Designing a nanobody against a GFA family protein

The target was a GFA family protein from Vibrio rumoiensis.

Target sequence: MIQAQCHCGNIKLQLPKLTDTMTCCNCSICARYAALWGYYLQPEIEISVGEYGSRQYCRGDREILFHCCNQCGCVTHYSAIDVSPTSRVAVNYRMLEPQLIKELAIRYFDGANTFKVVEKVQFTGLL

Starting nanobody, numbered sequentially along the chain: EVQLVESGGGLVQAGGSLRLSCVASGISISGEILAWYRQPPGNERDWVATISDVGPYYADSVKGRFTVSRDNAKNTLYLQMNSLEPEDTATYYCWDYNDEIWGQGTLVTVSS

A model of the two together, with the target as the first chain:
């Protein structure tokens, strides 16, 4: 199991393994979060929220919720509003230790316009 | 361009078996989350099975009868369907969670 967490440790995520790539989406909210998404199914990961709680932000057509820590403000993941065994959870890979994601490829996804992957590049650590 | 193409559908008698294939191009399926959905005539698209690096997941209606698998070397997702029933009649689609793309579908008709 691999652990990710927000900066203060209030939100912790247990991941079964690293994904082969992580996704950088250019839509307005993802760009502002500067997030690198690793995708899982909801039953594959375990999420704990500590005493400070979390806040959710529903964006777009209200299909997904972005979760952030009430103490340190990190955006840790997004989830489906209606959670099911088929629901995708996107973990913000910036919540992992930088050394763990150092060599993952980034998929650049054009969520603002085409809804297609437009480029794949090696992560250099400068994002 | 990423594409998913299903094949292997057809007409089969109740109690029979079919294996569907979904060939991916433009991506490697290694590490992707892939699924089968089906759309019965006149109905909405229903989830059938999903496979990730962690394991397979099945809808209750197909557990024990259907097996999802993949062959990374052939870049292909499979659905082995056994003990088919008339209610399994549908167009079957593959779905890639990571790229958010559907295949074109393959029709399965199960006769009594």

All structures and binding effects described here are computational predictions, not measurements.

1. The design with I27N+V54M+D99E, one replacement in each CDR, was predicted to bind worse than the starting nanobody, which remained the running best. In CDR2, M54 added target K17 and Y40 to valine's contacts with P16 and E44. In CDR3, E99 preserved the salt bridge to target R107, but neighboring N98 lost target Y39. N27 in CDR1 only grazed the target. These changes did not clearly explain the decline.

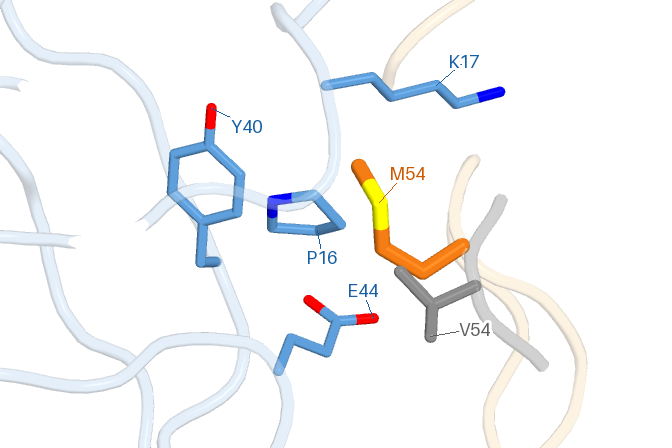
V54M beside target P16, K17, Y40 and E44, with the old side chain gray, the new one orange and target residues blue. The close-ups each come from a single predicted structure, whose polar contacts are dashed; a bond that most other predictions lack is treated as absent in the text.

2. With S30Q+Y57I+D99F, the nanobody was predicted to bind more tightly, and this became the running best. The pose shifted. F99 traded aspartate's salt bridge for contacts with target F109, F115, K116 and V117, a largely hydrophobic patch suited to an aromatic ring, while binder E32 took over pairing with R107. In CDR1, the longer Q30 hydrogen-bonded to target K120. In CDR2, I57 gave up tyrosine's hydrogen bond to target E44 and lay against L41 and T86. Nonpolar burial plausibly outweighed the lost polar contacts.

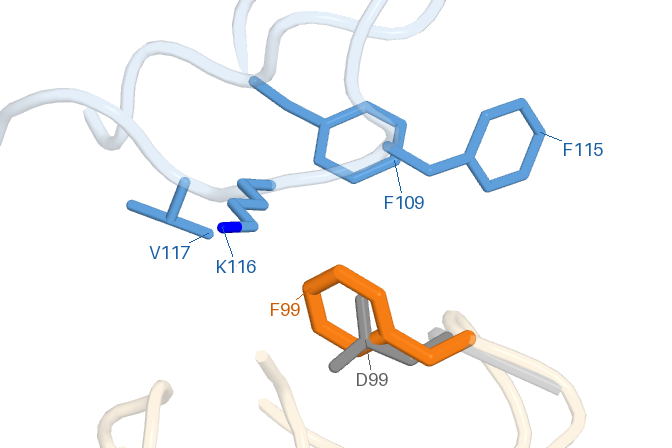
D99F with target F109, F115, K116 and V117, the old binder laid onto the new pose.

3. Q30S+V54M+I57Y was expected to give a weaker binder than the running best. M54 added target T19 and Y57 recovered its hydrogen bond to E44, but S30 lacked glutamine's bond to K120. Binder I33, S52 and Y97 also lost contacts with target R88, L41 and T86, respectively, suggesting a less favorable fit at the center of the interface.

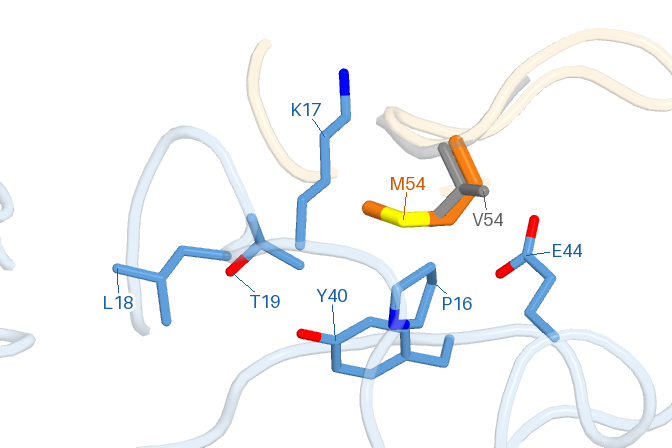
V54M among target P16, K17, L18, T19, Y40 and E44.

4. The CDR3 pair Y97M+F99E was predicted to bind far worse. M97 still touched target R88 but lost tyrosine's contact with L41 and its hydrogen bond to the T86 backbone. E99 formed a salt bridge with target R107 and left the hydrophobic patch, which the charge pair probably could not make up for.

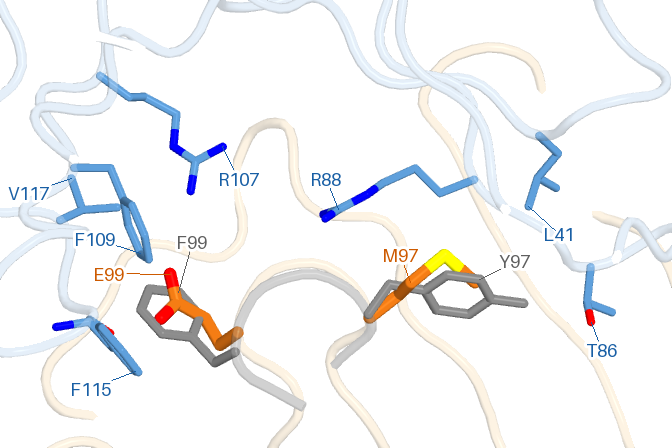
F99E and Y97M with target L41, T86, R88, R107, F109, F115 and V117.

5. I27N+I57Y+Y97M left predicted binding about the same, and the running best stood. Whereas I27 had no steady contact, N27 rested against target V117 and hydrogen-bonded to its backbone. Y57 bonded to target E44 again, and M97 retained only R88. Since Y97M was tolerated here, F99E became the likelier cause of the decline in design 4.

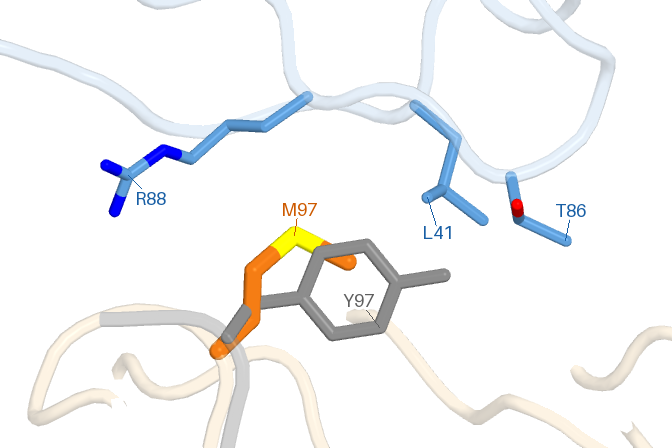
Y97M beside target L41, T86 and R88.

6. Combining I57Y+F99E gave a design expected to be a much weaker binder. E99 only brushed target R107 and V117, replacing the ring's broad contact, and the bond from Y57 to target E44 evidently did not compensate. Both designs carrying F99E had fared very poorly, consistent with a need for nonpolar bulk there.

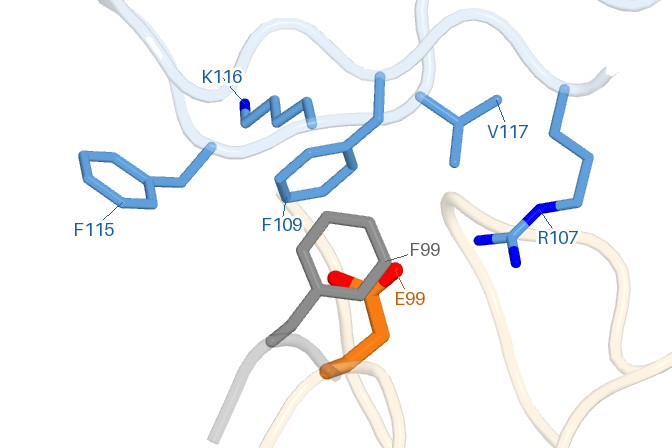
F99E near target R107, F109, F115, K116 and V117.

7. I27N+Y97M was predicted to bind better and became the running best. The amide of N27 again bonded to the target V117 backbone, which isoleucine's side chain cannot do, and M97 lay against R88. Binder Q30 lost its bond to target K120, and F99 lost F115. This design differed from design 5 only at position 57, so isoleucine was favored over tyrosine there, despite tyrosine's hydrogen bond.

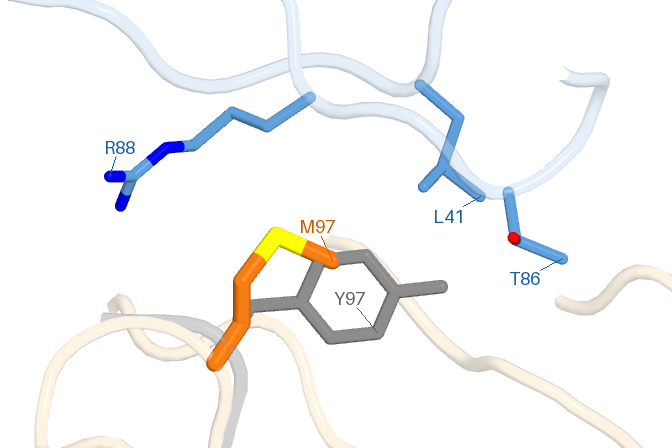
Y97M with target L41, T86 and R88.

8. The nanobody carrying G31W+I33Y+V54R was predicted to bind far more weakly than the new running best. It adopted a different pose. In CDR1, W31 met target I64 instead of making glycine's backbone bond to R107, and Y33 left Y39, L41 and R88 for F109 and F115. R54 abandoned target P16, Y40 and E44 for G111 and F115. The larger side chains probably did not fit the earlier arrangement.

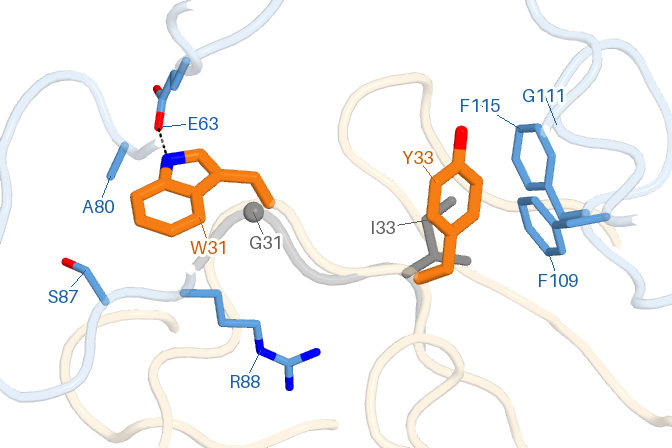
I33Y and G31W with target E63, A80, S87, R88, F109, G111 and F115, the old binder laid onto the new pose.

9. E32G+D53R+F99L was also expected to make a far weaker binder. The pose changed, and G32 could not form the salt bridge to target R107. In CDR2, D53 had touched target K17, T19 and D20, whereas R53 paired with D61 elsewhere. L99 only skimmed target Y39 and R88. With contacts lost in every CDR, no single cause could be assigned.

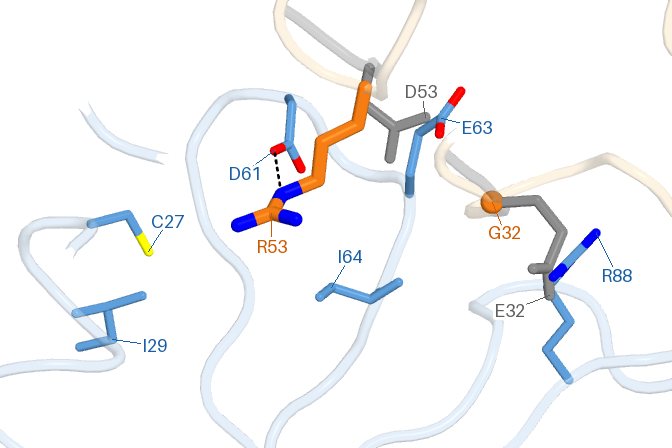
D53R and E32G with target C27, I29, D61, E63, I64 and R88, the old binder laid onto the new pose.

10. For G31V+E32Y+S52T, the prediction was much worse binding. The nanobody again docked differently, with V31 at target E63 and A80, Y32 at R88, and T52 in CDR2 at F115. Both bonds from positions 31 and 32 to target R107 were gone, as was serine's hydrogen bond to E44. These polar links may have helped orient the binder.

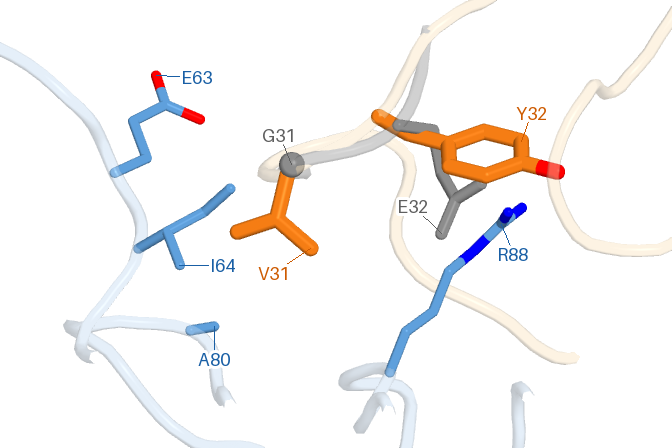
G31V and E32Y with target E63, I64, A80 and R88, the old binder laid onto the new pose.

11. G31N+I57L+F99L was predicted to bind much more weakly. N31 touched target D20 but lacked glycine's backbone bond to R107. L57 kept the contact with target L41, while L99 retained F109 and lost K116 and V117. Leucine apparently covered less of the patch than phenylalanine, although losing the flexible glycine may also have mattered.

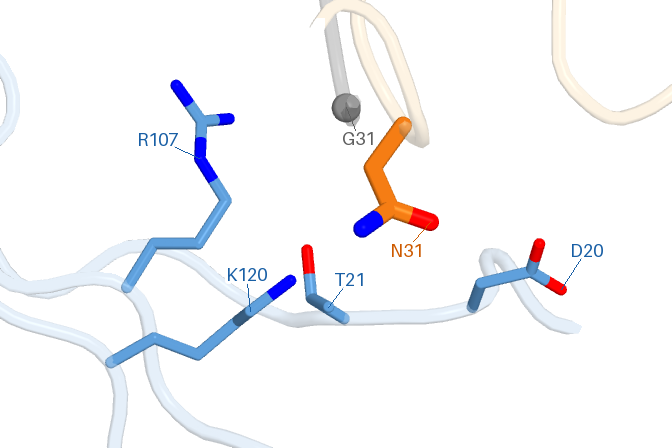
G31N near target D20, T21, R107 and K120.

12. Three CDR2 replacements, T50S+V54M+I57L, yielded a design expected to be a stronger binder, and it became the running best. S50 stayed against target L41, and L57 touched P43 as well as L41. The long, flexible M54 added target K17 and T19 to P16, Y40 and E44. Broader packing plausibly helped, but V54M had also appeared in the poorer designs 1 and 3, and no replacement could be credited alone.

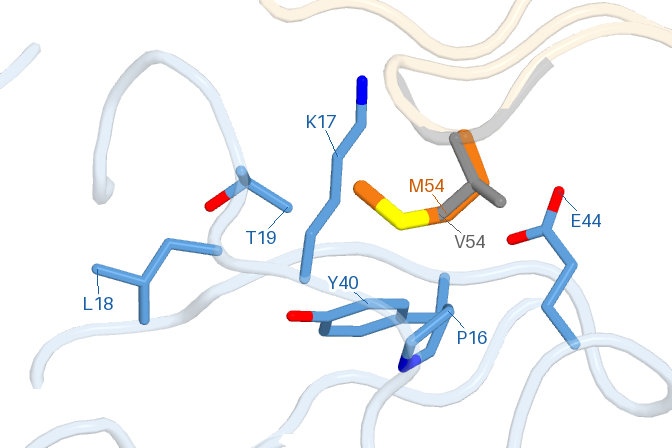
V54M surrounded by target P16, K17, L18, T19, Y40 and E44.

13. Relative to that running best, D53R+L57M+N98T was predicted to bind far worse. In a different pose, R53 left target T19 and D20 for D61 and I64, and M57 left L41 and P43 for N113 and F115. T98 in CDR3 kept target Y39 and a hydrogen bond to R88 but lost F109. Although D53 sat near the like-charged target D20, neither design reversing its charge preserved the pose.

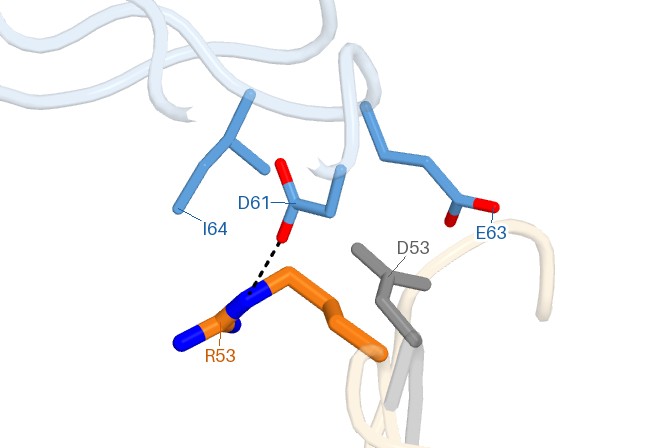
D53R with target D61, E63 and I64, the old binder laid onto the new pose.

14. I33Y+D53L+M54L was expected to be a far weaker binder. No reliable pose emerged, so new contacts could not be read. The replacements enlarged the residue facing target Y39, Y40 and L41, removed the carboxylate beside T19 and D20, and put a branched chain in methionine's place. Any of these could have disturbed the fit.

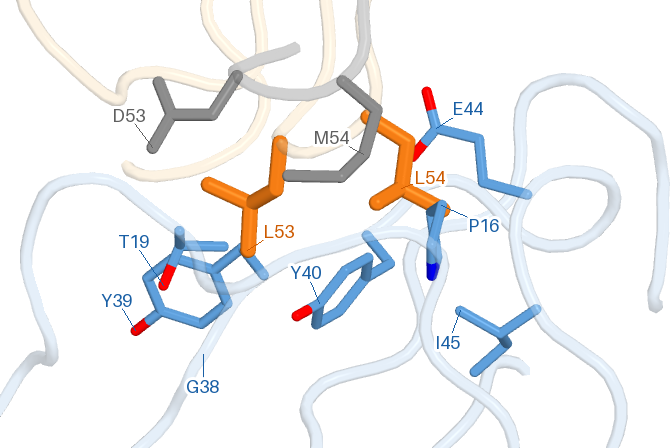
M54L and D53L with target P16, T19, G38, Y39, Y40, E44 and I45, the variant laid onto the earlier design's pose.

15. With M54V+N98D+F99D, binding was predicted to be much weaker. V54 no longer reached target K17 or T19. D98 gained salt bridges to target R88 and R107 but lost F109, and D99 made only glancing contact with the hydrophobic patch. As in design 4, added charge pairing seemed a poor exchange for the ring at position 99.

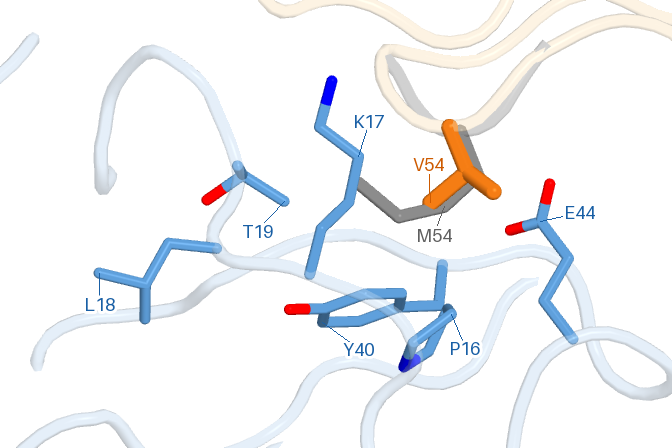
M54V beside target P16, K17, L18, T19, Y40 and E44.

16. The pair G31W+M54L was predicted to bind much worse. Its placement was too uncertain to assign contacts. G31 had lain close to target T21, Y39 and R107, where tryptophan may have lacked room. However, design 14 had also carried M54L and lacked a reliable pose, so either replacement could have been responsible.

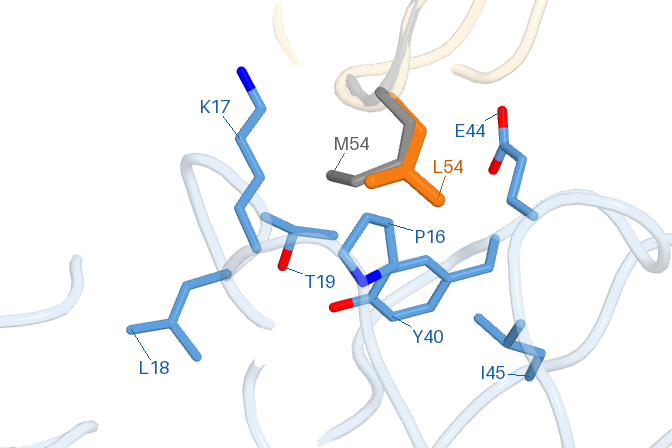
M54L with target P16, K17, L18, T19, Y40, E44 and I45, the variant laid onto the earlier design's pose.

17. N27I+N98P was expected to give a much weaker binder. The pose changed, and I27 met target L41 instead of bonding to the V117 backbone. P98 touched target Y39 and R88 but lost F109 and the hydrogen bond to R88. Proline lacks asparagine's amide and constrains the backbone, which may have reshaped CDR3.

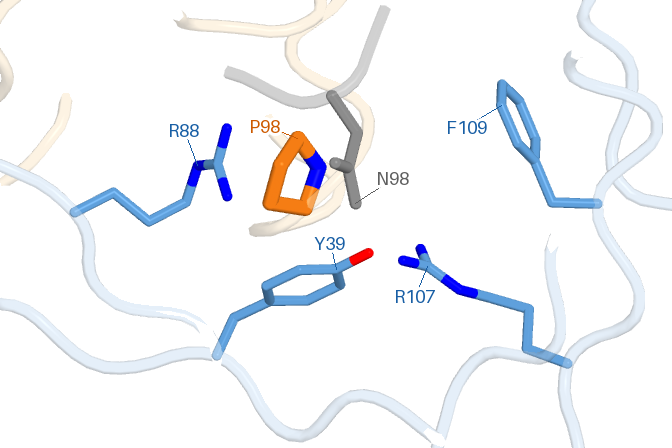
N98P with target Y39, R88, R107 and F109.

Design 12 was the best overall and was predicted to bind far better than the starting nanobody. It carried I27N+S30Q+T50S+V54M+Y57L+Y97M+D99F, and its interface was modelled with confidence.

Final sequence: EVQLVESGGGLVQAGGSLRLSCVASGNSIQGEILAWYRQPPGNERDWVASISDMGPLYADSVKGRFTVSRDNAKNTLYLQMNSLEPEDTATYYCWDMNFEIWGQGTLVTVSS

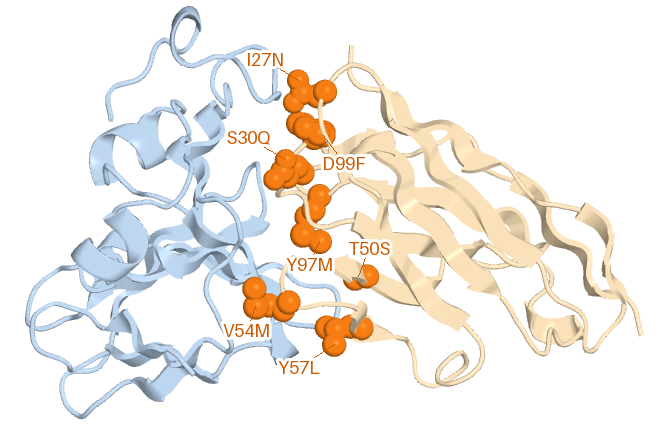
The final complex, with the target pale blue, the binder pale orange and side chains differing from the start as orange spheres.

The predictions favored nonpolar coverage of two target surfaces. The patch around F109, K116 and V117 was best served by phenylalanine at binder position 99. The surface spanning P16, Y39, Y40, L41 and P43 suited aliphatic side chains, namely binder I33, M54 and L57, with isoleucine preferred to tyrosine at 57 in a direct comparison.

The favored polar contacts joined binder N27 to the target V117 backbone, E32 to R107, S52 to E44, D53 to the D20 backbone and N98 to R88. Binder M97 lay against target R88, and glycine was retained at 31.

The predictions disfavored designs with an acid or leucine at binder position 99, any tested substitute for G31, E32 or N98, tyrosine at 33, arginine or leucine at 53 or 54, or threonine at 52. Because these replacements were always made in combination, their individual costs remain inferences.